The target, a MaoC/PaaZ C-terminal domain-containing protein from Actinomycetes: MRSGELHPLGPVAMTESEIRAFAEQWDPLPIHVGDGGPFGGVIASGLHTFAVFQRLAVDAAYSSWAVVAGRAIREMVLPRPVFPGDVLTGWVRINRAAPPRNGMVQLEVEGRLANQHNEPVLTLLIASYVQTRAAFDHSVE

The starting binder, a nanobody: QVQLVESGGGLVQPGRSLRLSCAASGYDFSLFGMAWYRQAPGKQRELVASIYSNGSTYYADSVKGRFTISRDNGKNTVYLQMNSLKPEDTAVYYCNVLATEYWGQGTQVTVSS

Predicted starting complex, target first:
Amino acid sequence: MRSGELHPLGPVAMTESEIRAFAEQWDPLPIHVGDGGPFGGVIASGLHTFAVFQRLAVDAAYSSWAVVAGRAIREMVLPRPVFPGDVLTGWVRINRAAPPRNGMVQLEVEGRLANQHNEPVLTLLIASYVQTRAAFDHSVE
Amino acid sequence: QVQLVESGGGLVQPGRSLRLSCAASGYDFSLFGMAWYRQAPGKQRELVASIYSNGSTYYADSVKGRFTISRDNGKNTVYLQMNSLKPEDTAVYYCNVLATEYWGQGTQVTVSS
């Protein structure tokens, strides 16, 4: 696995019904569930944007990386709101990997999502643990 | 080692057409969205058109109906067909891998009588 390789995410459309449903369950601030506010309508919860990133990253990359556990979100920046109808694309990459220790590798992972205007809506820097292939194969036997 | 190489720019009269090409290498082209941007002297770089990996497209209002973005995954190439060119379309046109900082060198398009 080579550091710096981008794994593409999306495209995925963000619908108003999904934005409201997520917010009603997890982040019911008026700006996420109401019909008014400083943005002229609802905007997605930042937690929703992160959840979308996570789902896309699992499908595109993490399943093949044998991710065991998240260690930390070192930085999460939400530079712009996500509006109903936005189409999100992005990428995830490994910035660096520590030497293996006890069948595990600590990764520094960077992620980004952008809207249909190619404007950033999420940037992430996270630390994760993954199993080496040998440790993974042993653990499932 | 991602490389994007634009071609097809030039000087044309208003109302004429040009077709830009961007040859890509060093990554799995079919998995990424691609975009054309342009930058006129003294202005900020602006998105012109995008084509996603699933084939859907987006166009800036200023070029809708005149410009067409397309891709050929077999040739690792993205195209911009520019019809009914106007002096306002004069700019350096850049190819970009969507959501990334991978850019081509640019190709000049000049629309002048």

The site combines the target's strand residues His7, Pro8, Val87, Thr89, Gly90, Trp91 and Arg112 with its loop residues Leu6, Gly10, Pro11, Gln116, His117 and Asn118. Numbering is sequential along each chain and follows no antibody scheme. Every structure, gain, loss and neutral effect here is computed rather than measured. Each variant adds one swap to the reference, the best design so far, which is initially the starting nanobody.

Suppose T100G were present in CDR3. Would the nanobody be predicted to bind more poorly?

Prediction: Yes, far more poorly. The binder's Thr100 rests against target Leu6, and with glycine no reliable complex emerges. Losing the side chain and loosening the backbone may both contribute.

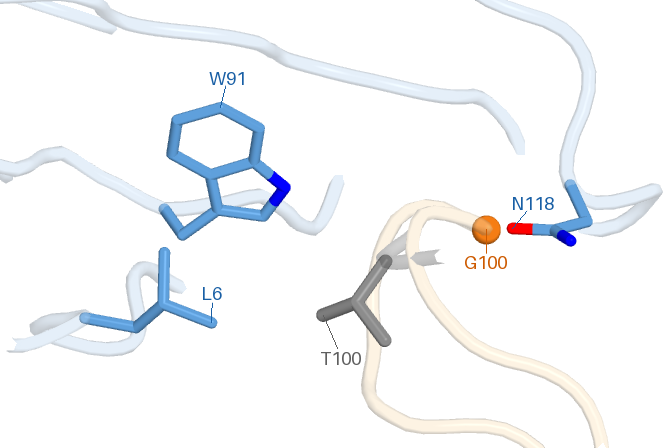
T100G with target Leu6, Trp91 and Asn118; close-ups show the old side chain gray, the new one orange and target residues blue. The close-ups each come from a single predicted structure, whose polar contacts are dashed; the text goes by what most predictions agree on, which may be fewer bonds.

Would F32W, in CDR1, improve our hit against the target?

Prediction: Yes, an improvement, and this becomes the reference. The binder's Phe32 lies against target Leu6 and Pro8; tryptophan keeps both and reaches His7 and Trp91. Its larger ring system probably covers this mostly nonpolar patch more fully. Binder Asn54 also gains contact with target Pro11, and binder Ala99 with target Gly90.

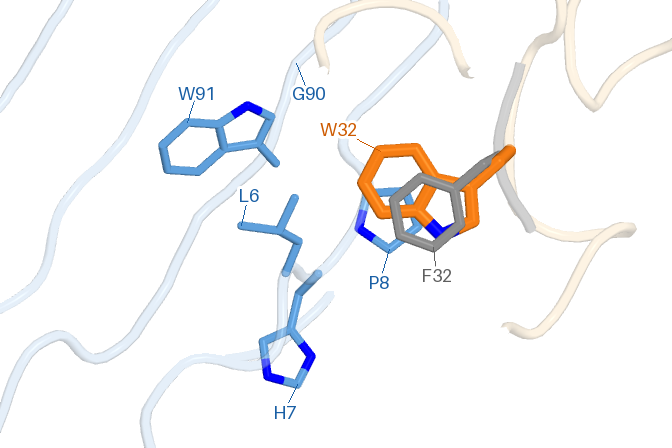
F32W with target Leu6, His7, Pro8, Gly90 and Trp91.

Would W32Y leave the nanobody binding any differently in the model?

Prediction: Yes, far more weakly. Binder Trp32 spans target Leu6, His7, Pro8 and Trp91, whereas the tyrosine variant cannot be placed with confidence. A smaller ring tipped with a polar hydroxyl may suit this patch poorly.

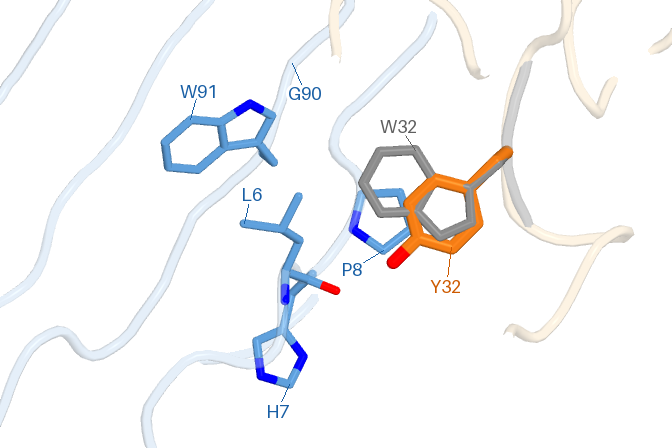
W32Y, laid onto the reference pose, with target Leu6, His7, Pro8, Gly90 and Trp91.

Suppose CDR3 carried E101R. Would we expect a poorer binder?

Prediction: No, about as good as before, so the reference stands. Binder Glu101 only grazes target Arg112 in this reference, and arginine finds no lasting partner. Tolerance of a charge reversal suggests that the pairing contributes little.

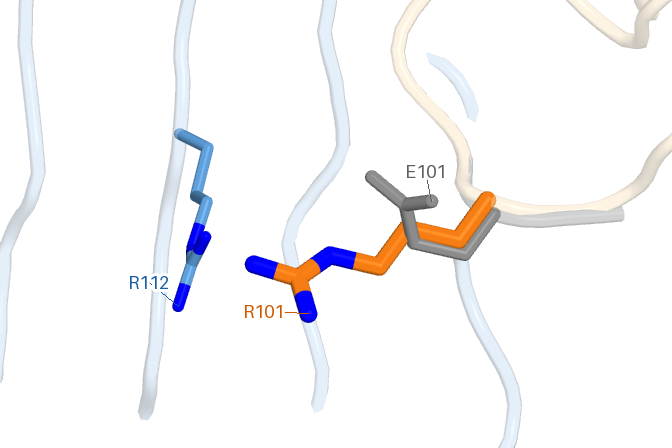
E101R with target Arg112.

Would trading the reference for the CDR3 variant Y102F improve our hit?

Prediction: No, it's a lateral change and is not kept. Either ring merely brushes target Leu6, so the hydroxyl seems dispensable. The hydrogen bond from binder Asn96 to target Asn118 disappears without evident cost.

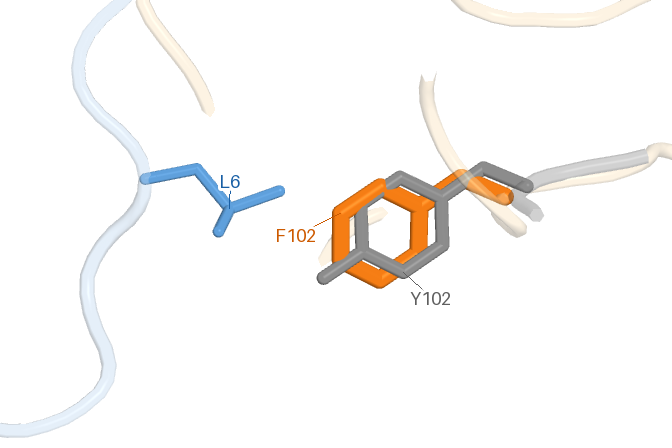
Y102F with target Leu6.

Would N96R, in CDR3, make any difference to modelled binding?

Prediction: No, essentially none, and the binder keeps Asn96. Asparagine hydrogen-bonds to target Asn118, which arginine hardly touches, and binder Ala99 loses its backbone bond to the same residue. The contacts do not explain why these losses are tolerated.

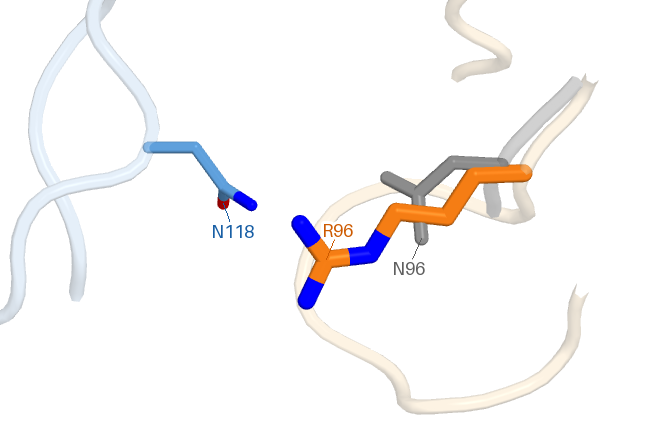
N96R with target Asn118.

Suppose W32N were present in CDR1. Would computed binding be poorer?

Prediction: Yes, much poorer. No dependable binding arrangement remains. Small, polar asparagine presumably cannot replace the broad surface that tryptophan lays over target Leu6, His7, Pro8 and Trp91.

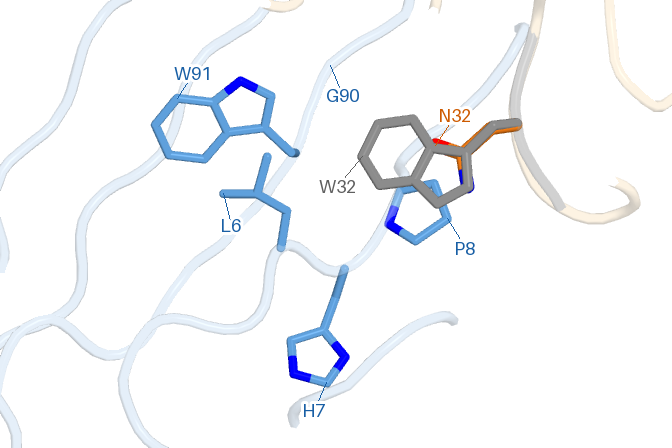
W32N, laid onto the reference pose, with target Leu6, His7, Pro8, Gly90 and Trp91.

Would the CDR2 swap N54T improve on the reference?

Prediction: No, a setback. Both asparagine and threonine sit against target Pro11, so the contacts leave the loss unexplained.

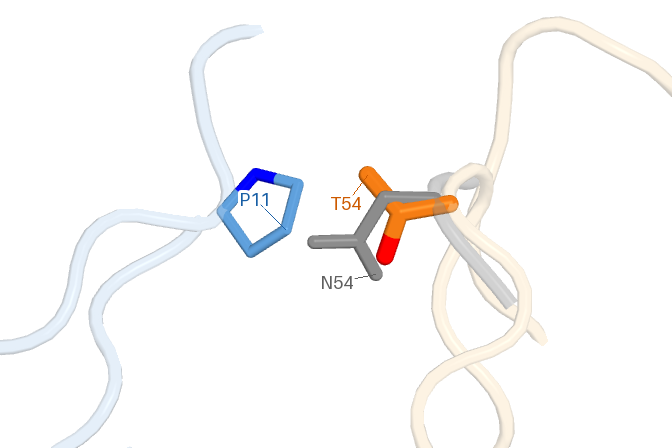
N54T with target Pro11.

Would Y52R, also in CDR2, alter the expected binding?

Prediction: Yes, it becomes far weaker. Binder Tyr52 covers target Pro11, Val87 and Thr89, while the arginine variant has no convincing placement. A flexible, charged chain is probably a poor substitute for a flat ring on this largely nonpolar surface.

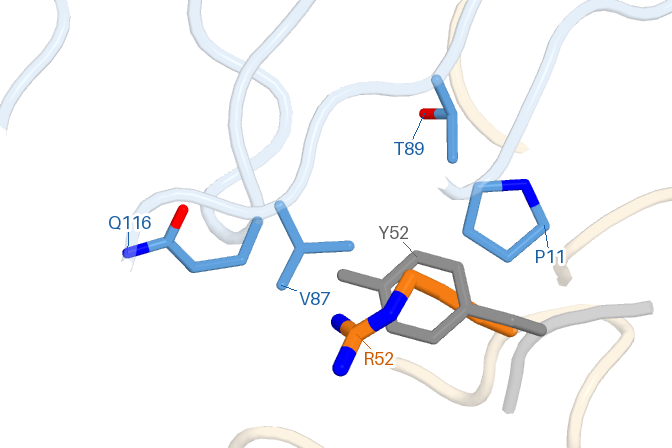
Y52R with target Pro11, Val87, Thr89 and Gln116.

Suppose CDR1 carried G33L. Would the model give a poorer binder?

Prediction: Yes, a far poorer one. Binder Gly33 has no persistent target contact, yet leucine leaves the whole complex uncertain. Its bulk may crowd the interface or disturb the binder's neighboring Trp32.

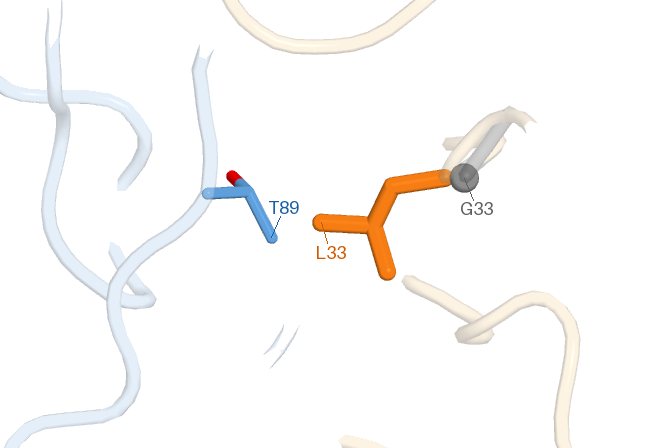
G33L, laid onto the reference pose, with target Thr89.

Would adopting N96D in CDR3 improve our hit?

Prediction: No, a step backward. Aspartate hydrogen-bonds to target Asn118 just as asparagine does, so the contacts offer no reason. One possibility is the cost of partly burying a short, negatively charged side chain.

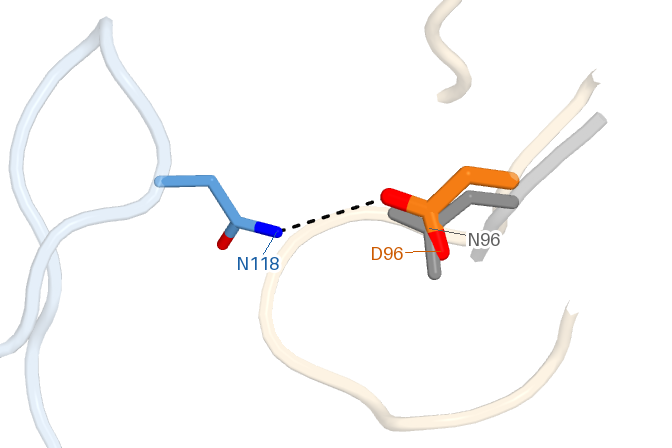
N96D with target Asn118.

Would N96L leave the nanobody binding any differently in the model?

Prediction: Yes, more strongly, and it joins F32W in the reference. Leucine packs against target Asn118 in place of the hydrogen bond, suggesting that nonpolar contact serves better here. The surroundings shift too: binder Tyr37 moves its hydrogen bond from target Asn118 to the backbone of target His117, and binder Ala99 meets target Thr89. Binder Tyr58 loses its hydrogen bond to target His117, and binder Thr100 its contact with target Leu6.

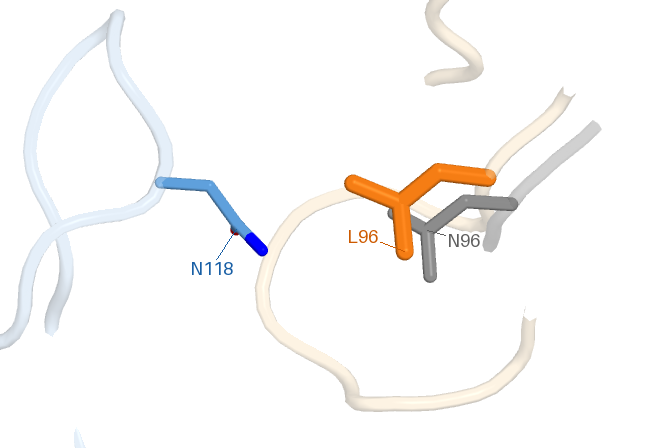
N96L with target Asn118.

Suppose W32Y were present alongside N96L. Would predicted binding be poorer?

Prediction: Yes, far poorer. Tryptophan's packing against target Leu6, His7, Pro8 and Trp91 gives way to an uncertain complex. The binder's new Leu96 apparently cannot compensate.

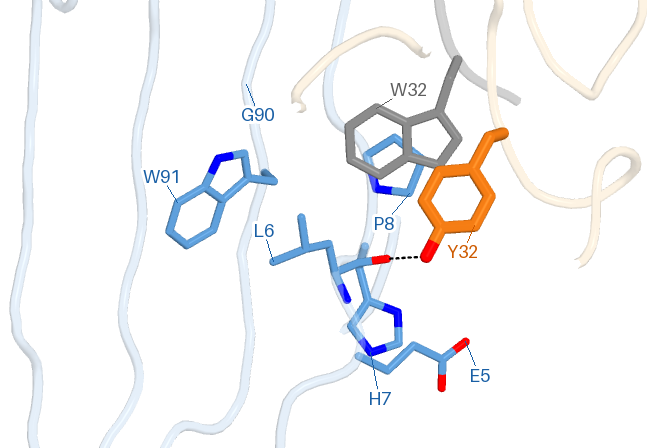
W32Y with target Glu5, Leu6, His7, Pro8, Gly90 and Trp91.

Would replacing the reference with the CDR2 variant Y58P improve our hit?

Prediction: Yes, an improvement, carried forward with F32W and N96L. Binder Tyr58 leans on target His117, whereas proline makes no sustained target contact, so the contacts do not account for the gain. Proline's restricted backbone might favor a useful local shape.

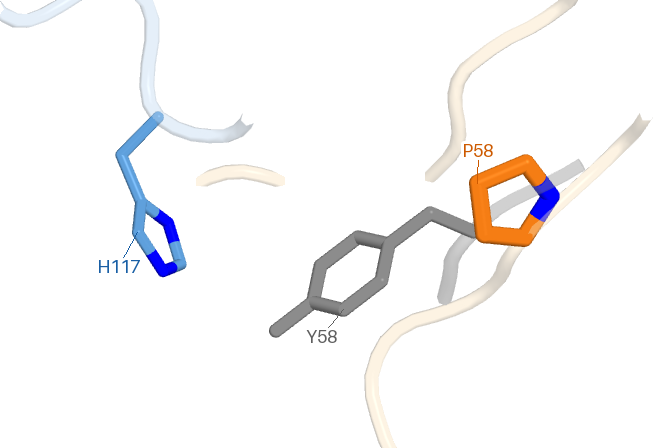
Y58P with target His117.

Would L98F, in CDR3, change how strongly the nanobody is computed to bind?

Prediction: Yes, it binds more weakly. Binder Leu98 lightly touches target Thr89 and Asn118, while phenylalanine presses against target Gln116 and Asn118. Closer contact need not help, and the rigid ring may fit awkwardly beside this loop.

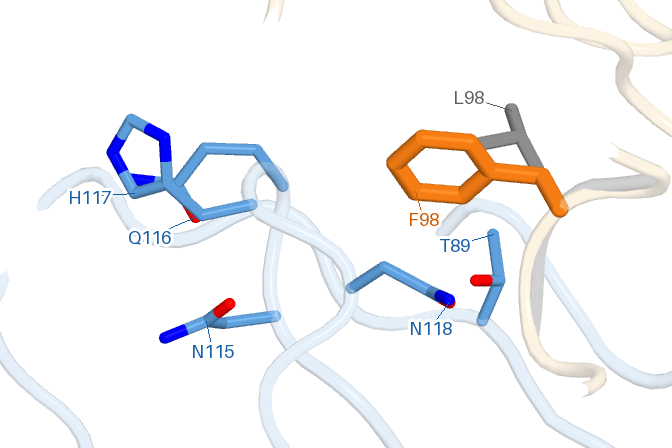
L98F with target Thr89, Asn115, Gln116, His117 and Asn118.

Suppose W32Y were combined with both N96L and Y58P. Would we expect a poorer binder?

Prediction: Yes, a much poorer one. Without tryptophan across target Leu6, His7, Pro8 and Trp91, the nanobody again lacks a trustworthy placement. The same result in three backgrounds suggests that the preference belongs to this position itself.

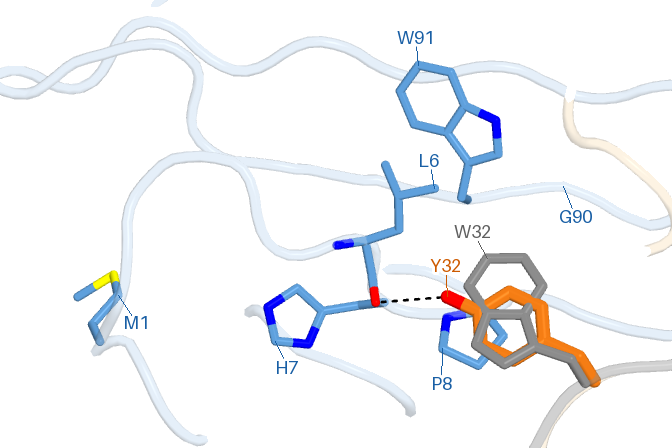
W32Y with target Met1, Leu6, His7, Pro8, Gly90 and Trp91.

The best design overall carries F32W, N96L and Y58P. It is predicted to be far better than the starting nanobody, and its interface is modelled with confidence.

Its sequence: QVQLVESGGGLVQPGRSLRLSCAASGYDFSLWGMAWYRQAPGKQRELVASIYSNGSTPYADSVKGRFTISRDNGKNTVYLQMNSLKPEDTAVYYCLVLATEYWGQGTQVTVSS

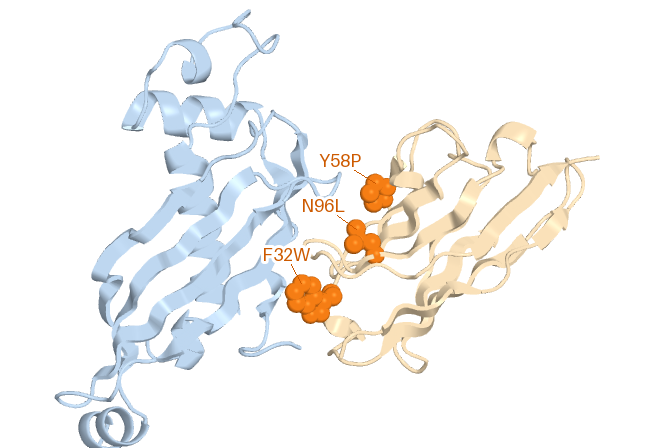
The final complex, with the target pale blue, the binder pale orange and the side chains from F32W, N96L and Y58P as orange spheres.

Against this target, the predictions favor two aromatic anchors on the binder: Trp32 over target Leu6, His7, Pro8 and Trp91, and Tyr52 over target Pro11, Val87 and Thr89. They also favor nonpolar binder Leu96 against target Asn118, binder Asn54 beside target Pro11, and binder Pro58, whose benefit seems indirect. Hydrogen bonds complete the interface, running from the backbone of binder Ala99 to target Trp91 and Asn118, from the backbone of binder Thr100 to target Asn118, and from binder Tyr37 to the backbone of target His117. Binder positions 101 and 102 tolerate the swaps tried, even though Glu101 forms a salt bridge with target Arg112 in the final model.

In the binder, the predictions weigh most heavily against tyrosine or asparagine at 32, leucine in place of Gly33, arginine at 52 and glycine at 100. They also disfavor threonine at 54, aspartate at 96 and phenylalanine at 98.